The target was a DUF4325 domain-containing protein from Spiribacter, and the sequence used may represent a single domain of it. The binding site combined helical surface, a short stretch of strand and neighboring loops, with hydrophobic side chains lying among acidic ones.

Target sequence: MTSAIKPEGSDLASRATGAALRESIEQSARDDGLATVDLSGVQTLAESFADEAFGVLALRHGVDWVVEHVEFHGASEAVLTTIARVIDRRYPVEVA

The binder was an antibody Fv with the following starting sequence: VH: DVQLQESGPSLVKPSQTLSLTCSVTGDSIRLNVWSWIRKFPGNRLEYMGYVDFIGSTYYNPSLKSRISITRDTSKNQYYLDLNSVTTEDTATYYCANTLRDYWGQGTLVTVSA VL: DIVLTQSPATLSVTPGNSVSLSCRASQSVSNNLHWYQQKSHESPRLLIKFASTLESGIPSRFSGSGSGTDFTLSINSVETEDFGMYFCQQGVTPNSTFGGGTKLEIK

Computed backbone of the complex, before any changes:
Amino acid sequence: MTSAIKPEGSDLASRATGAALRESIEQSARDDGLATVDLSGVQTLAESFADEAFGVLALRHGVDWVVEHVEFHGASEAVLTTIARVIDRRYPVEVA
Amino acid sequence: DVQLQESGPSLVKPSQTLSLTCSVTGDSIRLNVWSWIRKFPGNRLEYMGYVDFIGSTYYNPSLKSRISITRDTSKNQYYLDLNSVTTEDTATYYCANTLRDYWGQGTLVTVSA
Amino acid sequence: DIVLTQSPATLSVTPGNSVSLSCRASQSVSNNLHWYQQKSHESPRLLIKFASTLESGIPSRFSGSGSGTDFTLSINSVETEDFGMYFCQQGVTPNSTFGGGTKLEIK
Repeated sequence: MTSAIKPEGSDLASRATGAALRESIEQSARDDGLATVDLSGVQTLAESFADEAFGVLALRHGVDWVVEHVEFHGASEAVLTTIARVIDRRYPVEVA
Repeated sequence: DVQLQESGPSLVKPSQTLSLTCSVTGDSIRLNVWSWIRKFPGNRLEYMGYVDFIGSTYYNPSLKSRISITRDTSKNQYYLDLNSVTTEDTATYYCANTLRDYWGQGTLVTVSA
Repeated sequence: DIVLTQSPATLSVTPGNSVSLSCRASQSVSNNLHWYQQKSHESPRLLIKFASTLESGIPSRFSGSGSGTDFTLSINSVETEDFGMYFCQQGVTPNSTFGGGTKLEIK
């Protein structure tokens, strides 16, 4: 069982903390094959944070890798919508 | 132009499972968050739950033992199953991504003997 | 659950006048409060997201303000096409909730 990665705070806005989250995700994926990110309690997620944590992640590894190696826990629709948007902006998926 | 369309029965008997399909065109469902929302008589809206782009789900606790939301990315569809329905489940059901302002036209499902 | 209380339940207005609709949350939702319009036999339509951001294609007579627990949707110079139901929605938690709605009707 992988330990959940829980970013600190309810309002995530810093690129530096976004980069730290990305590195933790990459480490957990390398070590355990899966990174579980606990987003419970997150009320706002700035696009700059989301881009650094997840947009750059998708750019480095591809969207399929993110889908296969990352899980979210406790996230609101708004937080997930922001994450999906920053991923799409860097690695758009084919429109059906 | 993204379009969402609900389909399924308009009449369901009590104790049966209500099953609806949302067909999406103009955008892939793979990289978005897709929800079900219902509007009861009297204009009360209830958020039922979502399926996200990783395939994870969230369900409204009031429905948790009865609800299932699934998706089929190859068909670009996602689904609602609501078990053990009663007349209190009579509502107009919408598939949606609320913050992208994507809504189906809504489908009225009546639960009646 | 976070309860959203909308007031008034019904608001009668003569076209050309301005109105304000209230949404009060039982606990802070930060700016994660969204406003929808729903006309008869139509799907909801997003007007304002994140308290104050006007959705693309929505007329500028609509505006939103507030944060935390107290939110206002304002309609400057109401037009006949504006009559219908208005709902607020909080999205700060996965268990999103809606207000009970305000009916805007012709006086």

Residues are numbered sequentially along each chain, not by an antibody numbering scheme. No measurements entered this work: every structure and every effect on binding was predicted. In each round, mutations chosen by a script were applied to the baseline, meaning the best design up to that point.

## Round 1: heavy L31F and R100S, light V92D

In the starting design, heavy Leu31 in CDR-H1 rested against target Asp88, heavy Arg100 in CDR-H3 lay near the like charge of target Arg85, and light Val92 in CDR-L3 contacted target Gln43. In silico, predicted affinity declined with the three mutations, and the baseline was kept.

Heavy Phe31 reached target Val63 and Val93 instead, while heavy Ser100 only grazed target Thr81 and light Asp92 hardly met target Gln43. Any relief of charge repulsion may have been outweighed by the loss of the original packing, although the individual effects could not be separated.

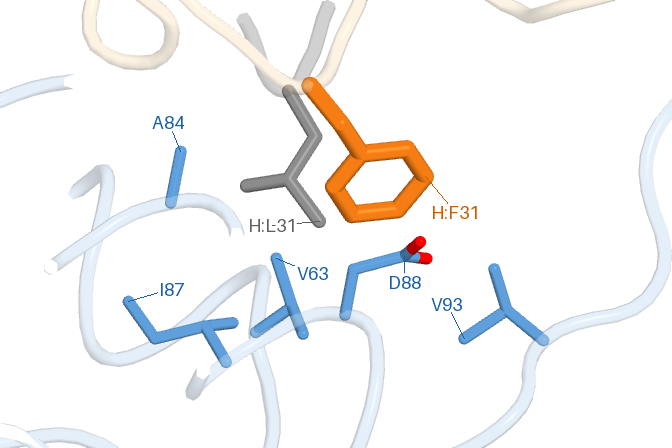
Heavy L31F is shown with the old side chain in gray, the new one in orange, and target Val63, Ala84, Ile87, Asp88 and Val93 in blue. These views use one predicted model apiece and draw its polar contacts as dashes; the description keeps to bonds found in a majority of the models.

## Round 2: light N95Q

Light Asn95 in CDR-L3 had no stable contact with the target. Relative to the baseline, N95Q made the predicted interaction neither stronger nor weaker, and it was not adopted.

Glutamine likewise made no lasting contact. Elsewhere, heavy Arg30 gained packing against target Val93, and light Pro94 lost it against target Ser76. Lengthening an amide side chain outside the contact surface apparently mattered little.

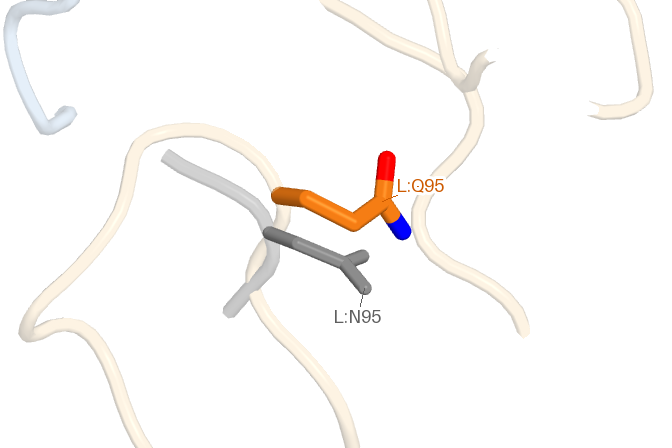
Light N95Q is shown, with no target residue near enough to be drawn.

## Round 3: heavy S35G

Heavy Ser35 in CDR-H1 made only marginal contact with target Glu77. S35G was predicted to impair binding and was discarded.

Glycine had no stable target contact, although heavy Arg100 now lay against target Thr81. The mutation removed a hydroxyl near the Glu77 carboxylate and added backbone flexibility, either of which could have been costly.

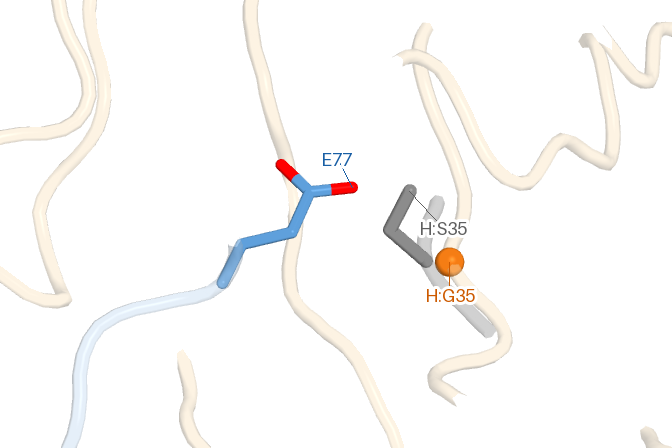
Heavy S35G is shown beside target Glu77.

## Round 4: heavy S35R, light V92Y

These mutations enlarged heavy Ser35, at the fringe of target Glu77, and light Val92, which leaned on target Gln43. Grafting them onto the baseline greatly loosened its modelled grip, and neither was kept.

The variant could not be placed reliably on the target, so its contacts were unknown. Arginine may have been too bulky for the serine's space despite complementing the charge of Glu77, but the tyrosine could also have contributed.

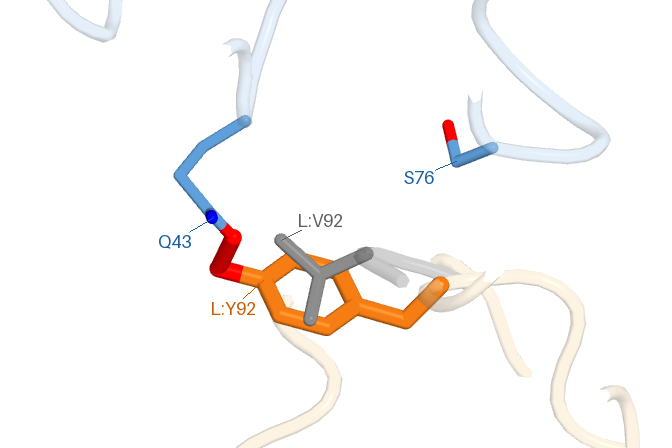
Light V92Y is shown with target Gln43 and Ser76.

## Round 5: heavy R30G, light N32Y and N95Q

Heavy Arg30 in CDR-H1 formed a salt bridge with target Asp64, light Asn32 in CDR-L1 hydrogen-bonded to the backbone of target Gln43, and light Asn95 had no steady partner. The triple variant's computed affinity improved, and it became the baseline.

Light Tyr32 preserved the backbone bond and also packed against target Ala78, a contact that light Phe50 gave up. Heavy Gly30 and light Gln95 did not engage the target. Heavy Ser56 gained packing with target Phe72 and heavy Leu99 with target Glu77, while the backbone of heavy Thr98 lost its bond to Glu77. Extra packing by the larger, more hydrophobic side chain at light position 32 offered a plausible explanation, but its effect was not isolated.

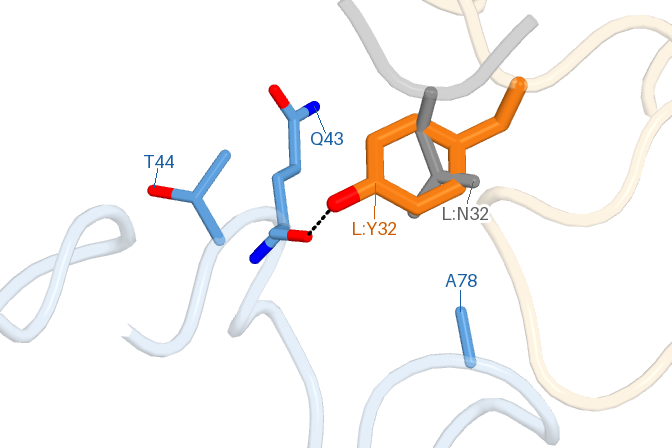
Light N32Y is shown with target Gln43, Thr44 and Ala78.

## Round 6: heavy I29P

Heavy Ile29 in CDR-H1 made no persistent target contact. I29P strengthened the predicted interaction and was carried forward.

Proline also stayed off the target, but nearby heavy Leu31 gained packing against target Ala84 and Ile87, and its backbone formed a hydrogen bond to target Asp88. Because proline restricts backbone geometry, it may have helped indirectly by shaping the loop to fit this helix.

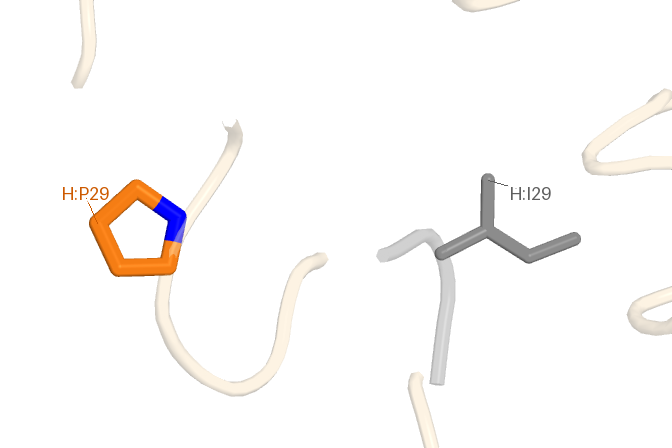
Heavy I29P is shown with the two binders superimposed and no target residue near enough to be drawn.

## Round 7: heavy S56V, light T93L and P94R

Heavy Ser56 in CDR-H2 contacted target Phe72 and hydrogen-bonded to its backbone. In CDR-L3, light Thr93 brushed target Ser76, and light Pro94 lay across target Gly74, Ala75 and Ser76. Together, the mutations were predicted to impair binding severely, and the baseline stood.

No dependable binding pose emerged, so contacts could not explain the result. One possibility was that a long, charged arginine could not reproduce the close fit of proline against the target loop.

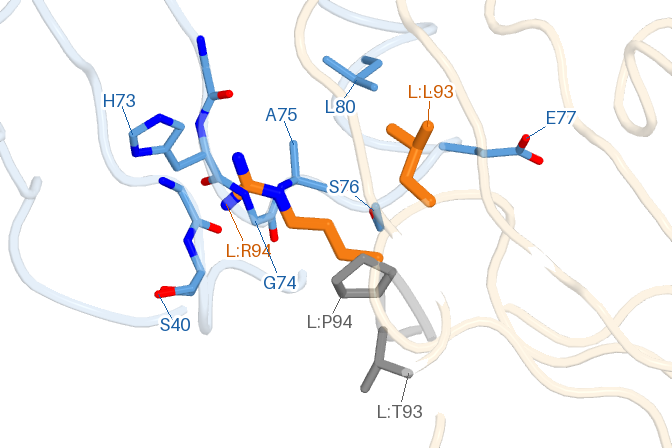
Light P94R and T93L are overlaid on the earlier design's pose, near target residues including Phe72, Gly74, Ala75, Ser76 and Glu77.

## Round 8: heavy S35L and S56N, light F50W

In this baseline, heavy Ser35 hydrogen-bonded to target Glu77, heavy Ser56 bonded to the backbone of target Phe72, and light Phe50 in CDR-L2 skimmed target Ala78. Introducing the three mutations sharply loosened the predicted grip, and they were dropped.

Heavy Asn56 kept the backbone bond and met target Glu71, while light Trp50 scarcely reached target Arg85. Heavy Leu35 could not hydrogen-bond to Glu77, and heavy Val33 and framework Tyr47 also lost their contacts with it. Disruption around this carboxylate was a likely cause, though not a separately tested one.

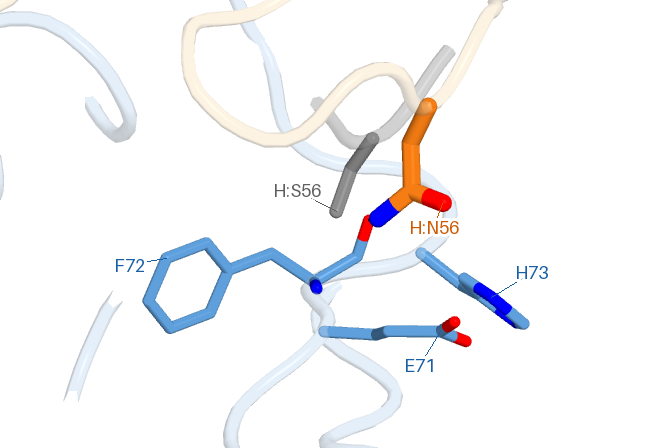
Heavy S56N is shown with target Glu71, Phe72 and His73.

## Round 9: light P94M

Light Pro94, which covered target Gly74, Ala75 and Ser76, was mutated alone. In silico, the P94M variant's predicted affinity fell far below that of the baseline, which was retained.

Methionine contacted only target Gly74. Light Tyr32 gained packing with target Gln43, but heavy Ile54 lost packing with target Val70, as did heavy Ser56 with target Phe72. The compact proline ring probably supplied both a loop shape and a complementary surface that a flexible side chain could not.

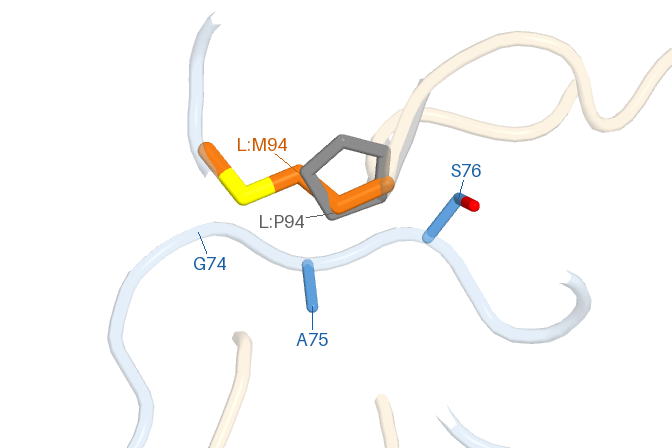
Light P94M is shown with target Gly74, Ala75 and Ser76.

## Round 10: heavy D52M

Heavy Asp52 in CDR-H2 sat against target Leu80. D52M made the modelled interaction much weaker and was rejected.

The variant's position on the target was too uncertain for contacts to be assigned. Although methionine might seem a natural partner for leucine, the short, polar aspartate may have been needed to organize CDR-H2 or to fit a confined space.

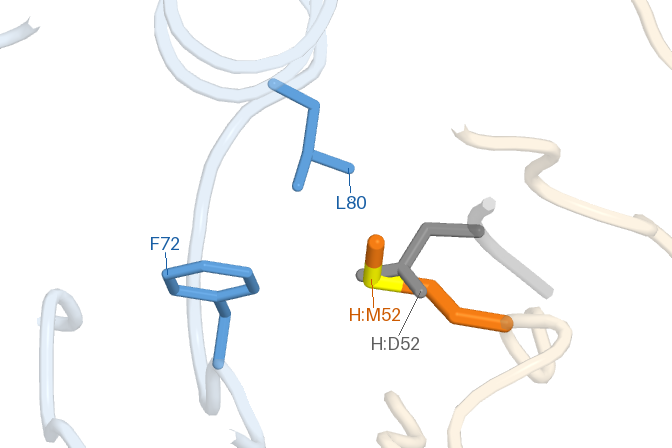
Heavy D52M is shown with target Phe72 and Leu80.

## Round 11: heavy G30R and I54N

Heavy Gly30 lightly touched target Asp88 and Val93, while heavy Ile54 in CDR-H2 packed against target Val67, Val70, Glu71 and Phe72. The pair of mutations, which restored the original arginine, was predicted to improve binding and gave the next baseline.

Heavy Arg30 now rested on target Tyr91. Heavy Asn54 hydrogen-bonded to the backbones of target Val67 and Val70 and still contacted Glu71. Light Tyr32 gained target Thr44, whereas heavy Ser56 lost its hold on target Phe72 and heavy Leu31 its backbone bond to target Asp88. The arginine packing, the asparagine bonds or both may have outweighed these losses.

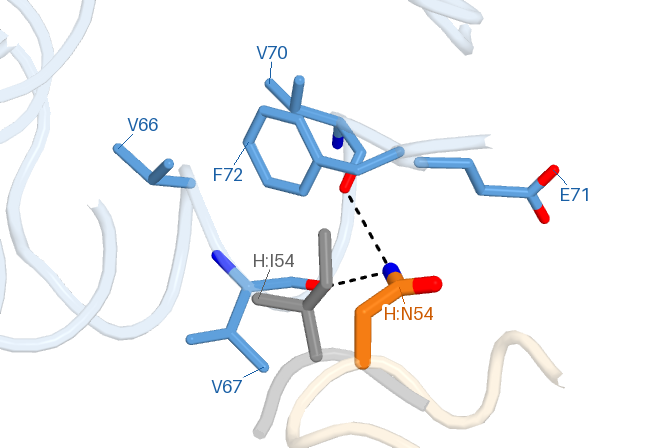
Heavy I54N is shown with target Val66, Val67, Val70, Glu71 and Phe72.

## Round 12: heavy L31A and Y50F

Heavy Leu31 lay against target Ala84, Ile87 and Asp88. Heavy Tyr50 in CDR-H2 contacted target Leu80 and hydrogen-bonded to the backbone of target Ala75. With both mutations grafted on, the computed grip was far looser, and the baseline was unchanged.

Heavy Ala31 still reached Ala84 and Ile87 and bonded to Asp88 through its backbone. Heavy Phe50 packed against target Glu77 and Leu80 but lacked the hydroxyl for Ala75. Amid other shifts, heavy Val33 and Leu99 lost packing with Glu77. The missing hydroxyl and the smaller hydrophobic surface at heavy position 31 were both plausible causes.

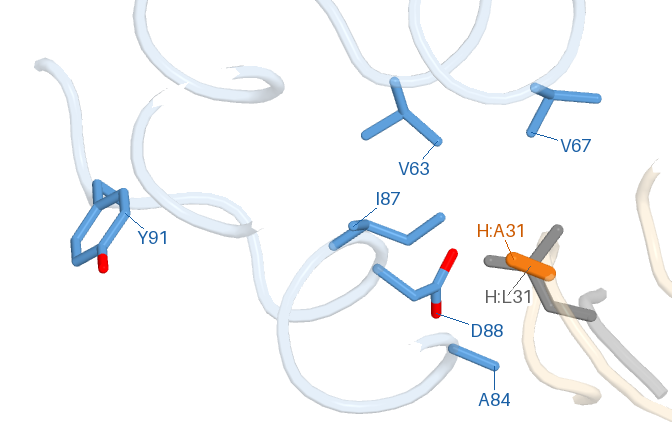
Heavy L31A is shown with target Val63, Val67, Ala84, Ile87, Asp88 and Tyr91.

## Round 13: light Y32M

Light Tyr32 contacted target Thr44 and Ala78. The Y32M variant's predicted affinity was on par with the baseline, so tyrosine stayed.

Methionine retained only Thr44. Heavy Arg30 and Leu31 gained backbone bonds to target Asp88, while some heavy-chain packing was lost, including Phe53 against target Leu80. These shifts may have balanced out, and an aromatic ring did not appear essential at light position 32.

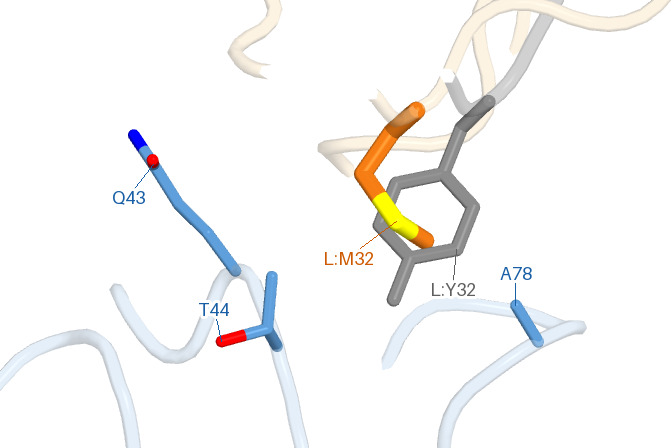
Light Y32M is shown with target Gln43, Thr44 and Ala78.

## Round 14: heavy S35R, N54R and T98H

Heavy Ser35 and heavy Thr98, in CDR-H3, both hydrogen-bonded to target Glu77, and heavy Asn54 bonded to the target backbone at Val67 and Val70. Relative to the baseline, the mutations made the predicted interaction far weaker, and none was retained.

Heavy Arg35 formed a salt bridge with Glu77, heavy Arg54 formed one with target Glu71, and heavy His98 hydrogen-bonded to target Thr81. However, heavy Val33, Phe53 and Leu99 lost packing with target Glu77, Leu80 and Ala78, respectively. The larger side chains may have disturbed the close fit, and salt bridges do not always repay the cost of removing charges from water.

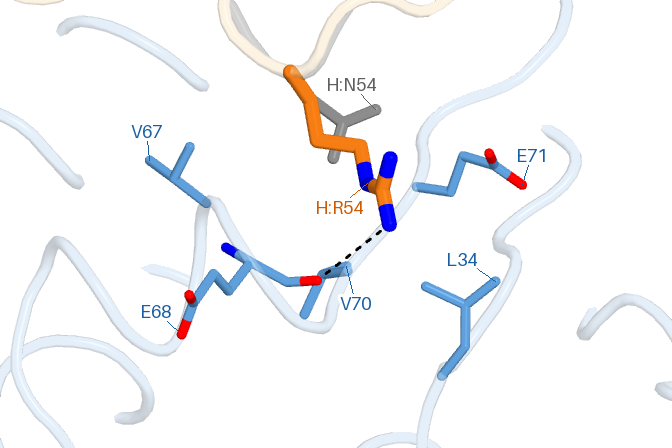
Heavy N54R is shown with target Leu34, Val67, Glu68, Val70 and Glu71.

## Round 15: heavy N54T

Heavy Asn54 touched target Glu71 in addition to bonding to the backbones of target Val67 and Val70. N54T was predicted to improve binding and entered the baseline.

Threonine exchanged those contacts for packing against target Val70 and Phe72. Hydrogen bonds to the target backbone returned, from heavy Ser56 to Phe72 and from light Tyr32 to Gln43. A small, branched side chain seemingly fitted the strand while letting the nearby serine engage it.

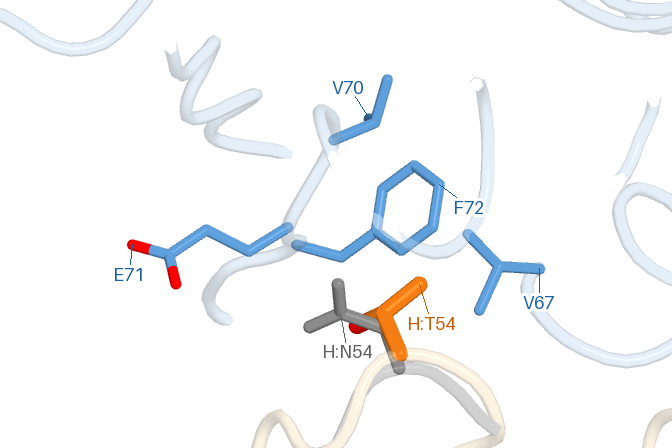
Heavy N54T is shown with target Val67, Val70, Glu71 and Phe72.

## Round 16: heavy S56V

Heavy Ser56 hydrogen-bonded to the backbone of target Phe72. Grafting S56V onto the baseline left its modelled grip essentially unchanged, and serine was kept.

Valine packed against target Glu71 and His73, and heavy Thr54 traded target Val70 for Val67. The new packing may have compensated for the lost bond. This tolerance pointed toward the light-chain mutations as the problem in round 7, although the baselines differed.

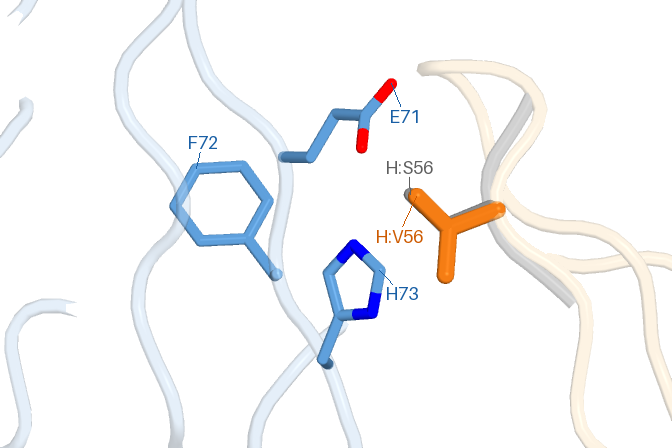
Heavy S56V is shown with target Glu71, Phe72 and His73.

## The resulting design

The best design overall was the one from round 15: VH: DVQLQESGPSLVKPSQTLSLTCSVTGDSPRLNVWSWIRKFPGNRLEYMGYVDFTGSTYYNPSLKSRISITRDTSKNQYYLDLNSVTTEDTATYYCANTLRDYWGQGTLVTVSA VL: DIVLTQSPATLSVTPGNSVSLSCRASQSVSNYLHWYQQKSHESPRLLIKFASTLESGIPSRFSGSGSGTDFTLSINSVETEDFGMYFCQQGVTPQSTFGGGTKLEIK

It differed from the start by heavy I29P and I54T and light N32Y and N95Q. Its predicted binding was far better than that of the starting design, and its interface was modelled with confidence.

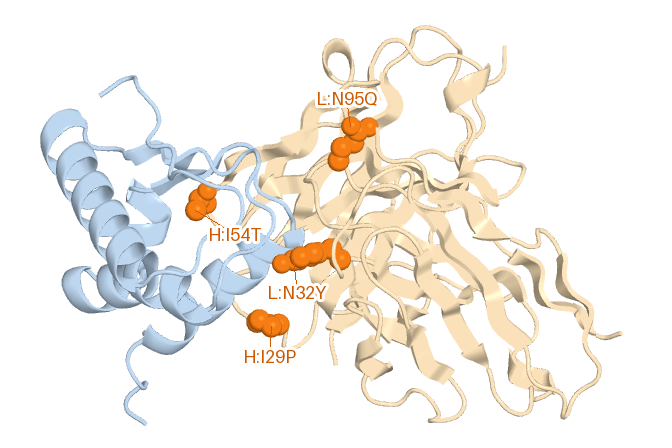
The whole final complex is shown with the target in pale blue, the binder in pale orange and the side chains that differ from the start as orange spheres.

## What the predictions favored

The predictions favored surrounding target Glu77 with neutral hydroxyl groups, supplied by heavy Ser35, Tyr47 and Thr98 and flanked by hydrophobic heavy Val33 and Leu99. The adjoining target loop was best matched by the compact ring of light Pro94 and the hydroxyl-bearing heavy Tyr50. Aromatic heavy Phe53, which was never varied, covered target Phe72, Leu80, Ile83 and Ala84, with the short heavy Asp52 beside it. Farther along the helix, heavy Leu31 provided hydrophobic packing, apparently helped by heavy Pro29, and heavy Arg30 formed a salt bridge with target Asp88 while resting on Tyr91.

At the target strand, threonine was preferred to asparagine at heavy position 54. There was more latitude at heavy 56 (serine or valine), light 32 (tyrosine or methionine) and light 95 (asparagine or glutamine). The predictions argued against replacing heavy Ser35, heavy Asp52 or light Pro94, against trimming heavy Leu31 and Tyr50 together, and against crowding in bulky cations simply because the target surface was acidic.